# Fitting a minibinder to the helix and strand edge of an MpsC domain

An exposed strand edge offers backbone groups that need hydrogen-bond partners, while the helix beside it mixes oily side chains with polar and charged ones. A binder has to suit both surfaces at once. That is the problem posed by this site on a Na+-translocating membrane potential-generating system MpsC domain-containing protein from Thermohalobacteraceae.

Target sequence: MYKEKERIIAIVNELIAFLLNNNASSIYITIKESDNENKIIVCCNVLDIRILDEVKDKIISKRNREIEELYWELLGETSSKNELYLLGNMIDESSLDTLDSNMVKITLIRKKDNTK

Starting minibinder, 64 residues: MSRREKLAAIAPIISENIPADSLFDDDDDDDSYIIVLVRVLPDGRLRVVIYDSNDGTVKEYFIN

All structures are computed, and each outcome comes from comparing predicted interfaces, not from measurement. Substitutions always refer to the binder, and each candidate is made from the running best, initially the starting design.

1. L7I, D25S and L37I give a better predicted binder, which becomes the running best. In the binder's first helix, Leu7 lies against target Asn13 and Ala17, whereas Ile7 meets target Ala17 and Leu20, a more uniformly nonpolar patch. Binder Arg3 gains a hydrogen bond to that leucine's backbone, while binder Leu46 loses its packing there. Loop position 25 has no lasting contact in either form, and strand position 37 stays against target Tyr28. Ile7 is a plausible contributor, though its effect is not isolated.

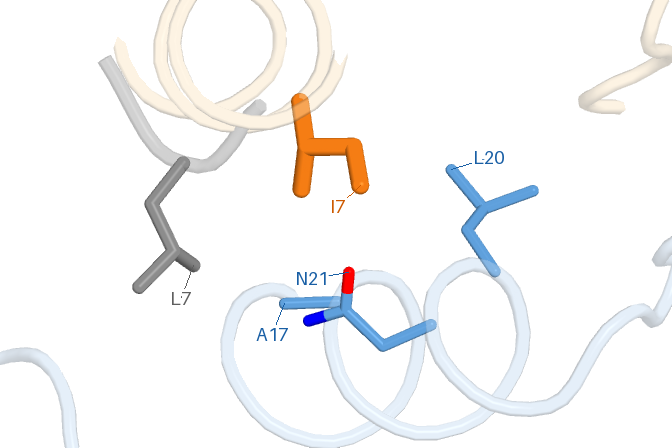
L7I, with the old binder overlaid on the new pose, shows the old side chain in gray, the new in orange, and target Ala17, Leu20 and Asn21 in blue. The close-ups each come from a single predicted structure, whose polar contacts are dashed; the text counts only contacts that most of the models share.

2. With A11S, V38I and R39E, predicted binding is about the same, and the running best stands. Ser11 adds a hydrogen bond to target Asn13, and Ile38 keeps valine's contacts. Glu39 gives up arginine's packing against target Ser26 and its hydrogen bond to target Tyr28, so gain and loss may cancel.

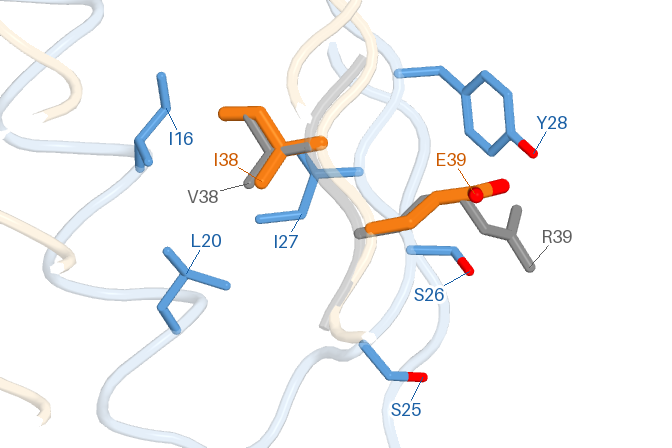
V38I and R39E are shown with target Ile16, Leu20 and Ser25 through Tyr28.

3. S32V, I34V and I35N yield a comparable predicted binder and are not kept. Loop position 32 remains peripheral, and Asn35 adds a hydrogen bond to target Thr30 without evident benefit. Val34 preserves the strand's bond to target Ile31, as expected of an interaction between backbones.

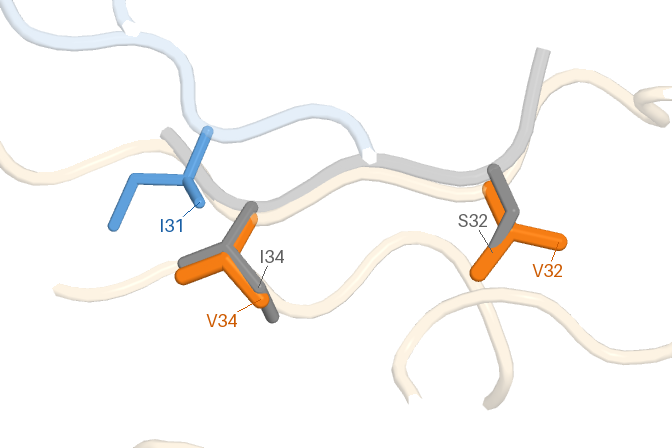
I34V and S32V are shown with target Ile31.

4. The candidate carrying I7K, I14L and A20L is a poorer predicted binder and is dropped. Lys7 loses the packing against target Ala17 and Leu20, Leu14 leaves target Asn13, and Leu20, in the binder's second helix, finds no stable partner. The binder shifts, and its Ile10 comes off target Ile16. A charged lysine probably suits the nonpolar patch badly, although the other substitutions may share the blame.

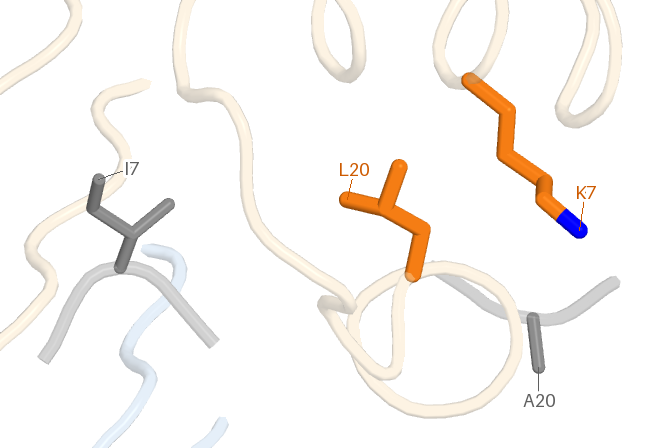
I7K and A20L are shown with the old binder overlaid on the new pose.

5. I7S, F24Y and V36Y make a much poorer predicted binder, so none is retained. Small, polar Ser7 no longer covers target Ala17 and Leu20, and Tyr24 loses phenylalanine's contacts with target Glu33. Tyr36 keeps its backbone bond to target Ile29 and leans against target Ile31, but the pose moves. Lost helix packing and extra bulk on the strand are both possible causes.

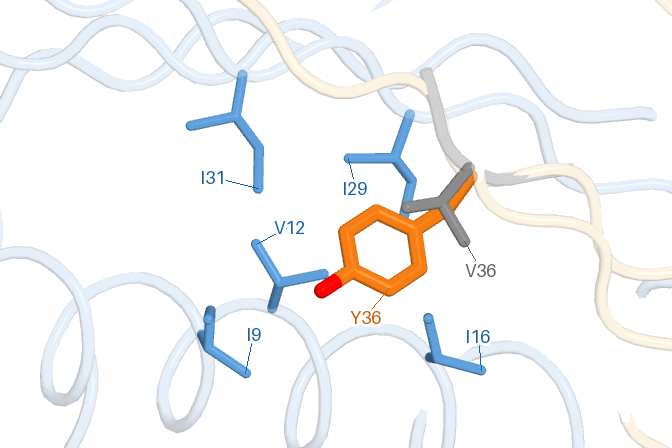
V36Y is shown among target Ile9, Val12, Ile16, Ile29 and Ile31.

6. Combining A11G, I14L and V40A produces a poorer predicted binder, which is set aside. Ala40 holds target Ser25 as valine does, but neither Gly11 nor Leu14 stays in touch with target Asn13. The binder repositions, and its Arg3 and Ile7 lose their hold around target Leu20. Glycine's flexibility or leucine's different branching may unsettle the first helix.

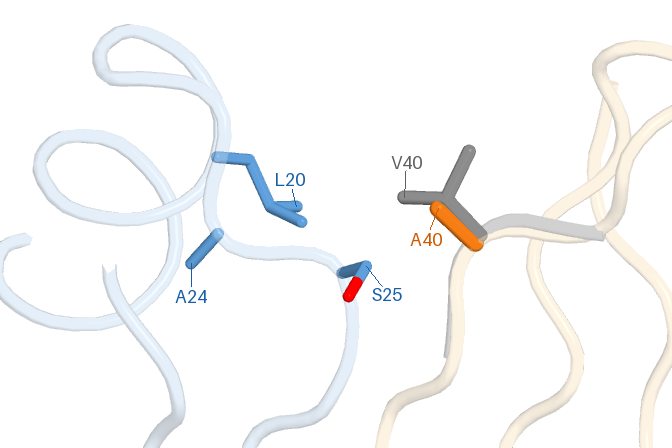
V40A is shown beside target Leu20, Ala24 and Ser25.

7. D31N, I35E and T57E leave predicted binding essentially unchanged and are not adopted. Neutral Asn31 forfeits a loop salt bridge with target Lys32, while Glu35 gains packing and a hydrogen bond with target Tyr28, perhaps an even trade. Position 57, on the third strand, has no lasting target contact either way.

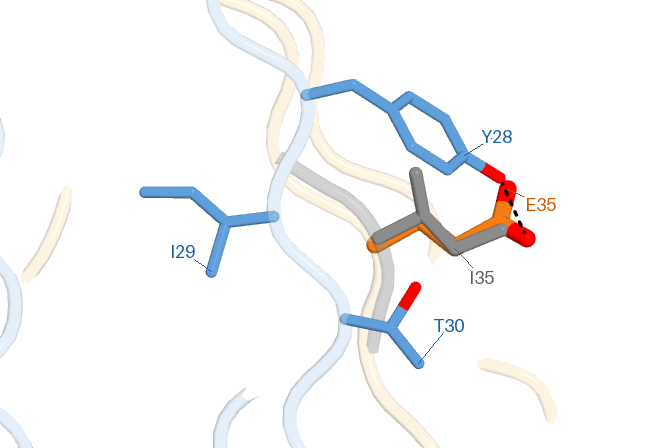
I35E is shown with target Tyr28, Ile29 and Thr30.

8. After A20W, S32G and I37V, the candidate is neither a better nor a poorer predicted binder, and the running best stays. Binder Ala20 only grazes the target, whereas Trp20 covers target Lys5, Ile8 and Ile9. Gly32 remains marginal and Val37 still meets target Tyr28. Binder Phe24 gains contact with target Lys5, but binder Leu23 loses a backbone hydrogen bond to target Glu33. The contacts do not settle why the added packing brings no benefit.

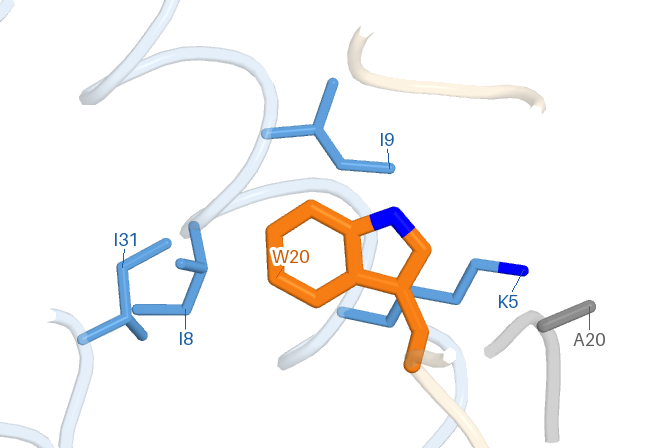
A20W is shown with target Lys5, Ile8, Ile9 and Ile31, the old binder overlaid on the new pose.

9. F24Y, I37W and R39M result in a similar predicted binder and go no further. Tyr24 moves from target Glu33 to Ser34 and Asp35. Trp37 stays against target Tyr28 and hydrogen-bonds to target Ser26, possibly offsetting the arginine contacts that Met39 loses with the same residues.

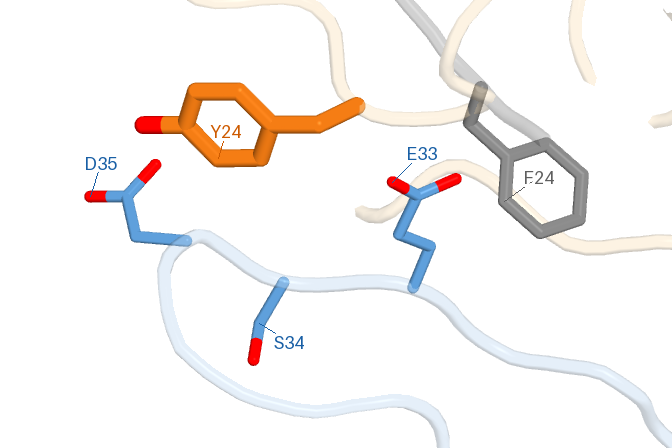
F24Y is shown near target Glu33, Ser34 and Asp35, the old binder overlaid on the new pose.

10. R3N, P19L and L46R turn the running best into a far poorer predicted binder and are discarded. The shorter Asn3 loses the hydrogen bond to the backbone of target Leu20, and Leu19 makes no lasting contact. Arg46, on the second strand, now presses against target Leu20, while the pose shifts and binder Ile7 and Ile10 lose their packing. Arg46 may be crowding the first helix away.

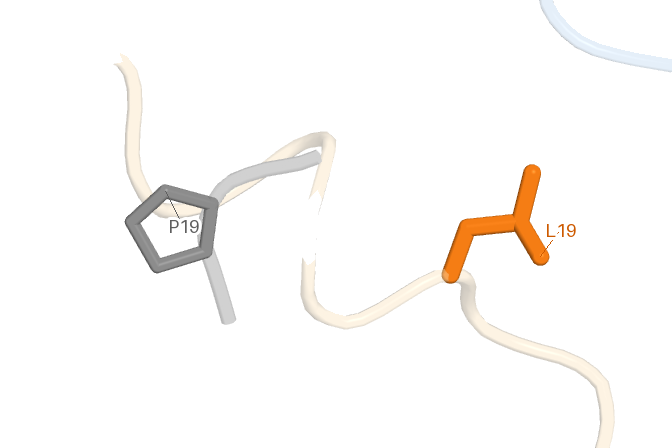
P19L is shown with the old binder overlaid on the new pose.

11. For I35M, I37Y and R39S, predicted binding hardly moves, so the running best is unchanged. Met35 stays at the margin, Tyr37 spans target Ser26 and Tyr28, and little Ser39 surrenders arginine's contacts with them. This face of the binder's strand appears tolerant.

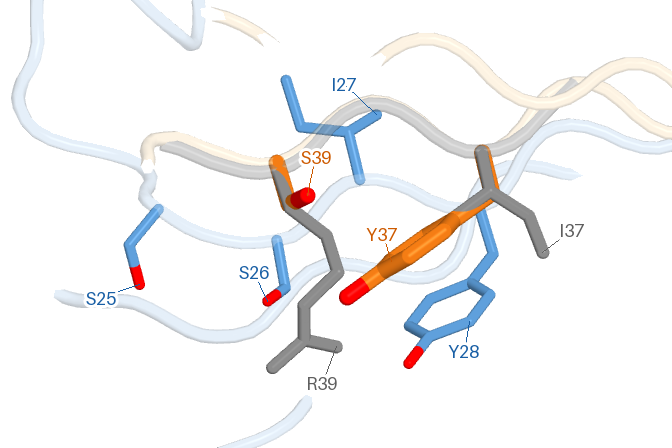
I37Y and R39S are shown with target Ser25, Ser26, Ile27 and Tyr28.

12. A11L, I34V and V40K give a poorer predicted binder and are left behind. Val34 and Lys40 preserve their backbone bonds to target Ile31 and Ser25, but Leu11 loses alanine's light touch on target Asn13. The binder moves, and its Arg3 and Ile7 disengage. One reading is that leucine is too large where the two helices approach.

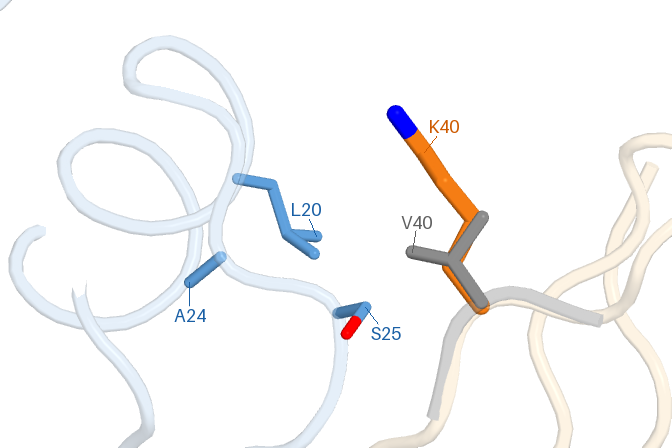
V40K is shown beside target Leu20, Ala24 and Ser25.

13. The candidate with S22Y, L23R and I34W is a roughly equivalent predicted binder and is not taken forward. Tyr22 reaches target Lys5, and Trp34 adds packing to its backbone bond with target Ile31. Arg23 loses leucine's contacts with target Glu33 despite their opposite charges, which may offset those gains.

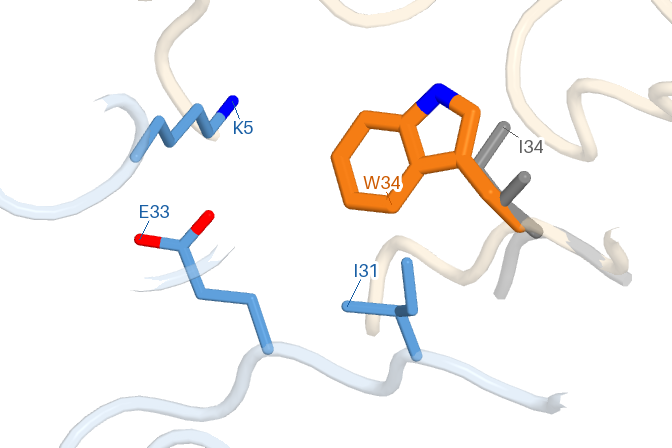
I34W is shown with target Lys5, Ile31 and Glu33.

14. R3Q, P19L and L23Y make little difference to predicted binding, and the running best holds. Gln3 loses the hydrogen bond to target Leu20, and Tyr23 rests against target Glu33 without the earlier backbone bond. Leu19 gains a backbone hydrogen bond with target Lys5 and packs against target Lys5 and Ile9. Since Leu19 and the loss of Arg3 are tolerated here, L46R becomes the likelier culprit in candidate 10.

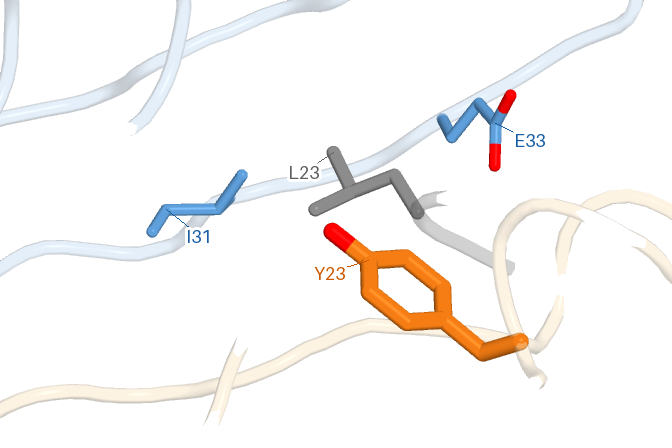
L23Y is shown with target Ile31 and Glu33, the old binder overlaid on the new pose.

15. Together, I18V, A20L and V38I make a better predicted binder, the new running best. Loop residue Val18 releases target Lys5 but keeps target Ile9. Binder Leu20 covers target Lys5, Ile8 and Ile9, a surface alanine scarcely reaches, and Ile38 adds target Ile27 to its packing against target Ile16 and Leu20. Binder Asp21 gains a salt bridge with target Lys5, and the first helix gains packing against target Asn13 and Asn21. Fuller burial of nonpolar surface probably helps, but context seems to matter, since A20L and V38I each appear in an earlier candidate that does not improve.

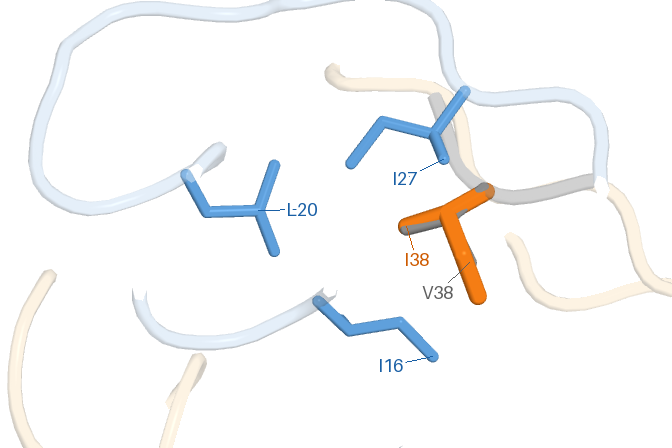
V38I is shown with target Ile16, Leu20 and Ile27.

16. Adding I14L, S22D and I35E leads to a poorer predicted binder, so the running best remains. Ile14 spans target Ile9, Asn13 and Ile16, whereas Leu14 retains only the first. Positions 22 and 35 stay largely uninvolved, while binder Ile7 parts from target Asn21 and binder Phe24 from target Ile8. Isoleucine's branching close to the backbone seems to fit this surface better than leucine's shape.

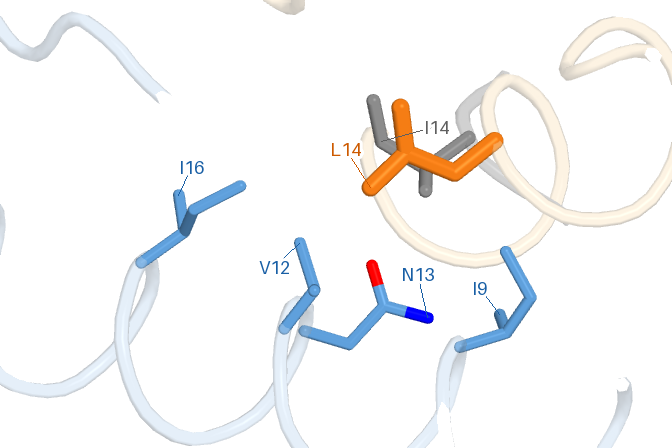
I14L is shown with target Ile9, Val12, Asn13 and Ile16.

The best design overall is candidate 15, a far better predicted binder than the start, with a confidently modelled interface. It carries L7I, I18V, A20L, D25S, L37I and V38I.

Final sequence: MSRREKIAAIAPIISENVPLDSLFSDDDDDDSYIIVIIRVLPDGRLRVVIYDSNDGTVKEYFIN

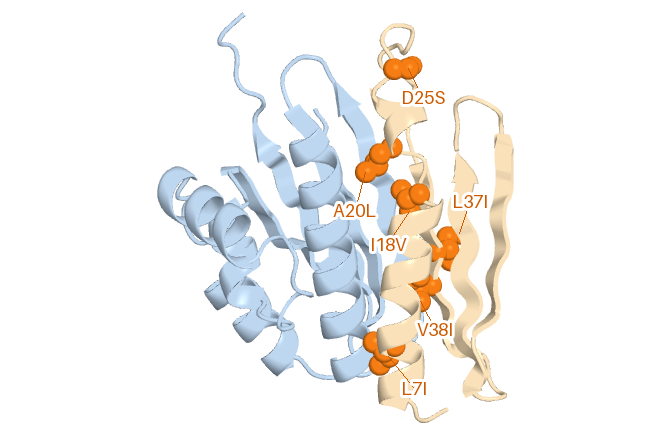
The final complex shows the target in pale blue and the binder in pale orange, with side chains that differ from the start as orange spheres.

The predictions favor a binder that pairs with the target's strand while covering its helix with nonpolar side chains. Binder positions 34, 36, 38 and 40 bond through the backbone to target Ile31, Ile29, Ile27 and Ser25, with a branched aliphatic residue at 38 also reaching the helix. Binder Ile7, Ile10 and Ile14 follow that helix from target Asn21 to Ile9, with a small alanine at 11 facing target Asn13. Binder Val18, Leu20 and Phe24 cover the region around target Ile8 and Ile9, and acidic Asp21 pairs with target Lys5. Binder positions 35, 37 and 39 accept varied side chains, and extra hydrogen bonds there bring no clear gain.

The predictions disfavor designs with a polar or charged residue at 7, glycine or leucine at 11, leucine at 14, tyrosine at 36 or arginine at 46, although each is seen only alongside other substitutions. All the poorer predicted binders lose contacts along the first helix while the strand pairing survives, so the packing of that helix is the feature to protect.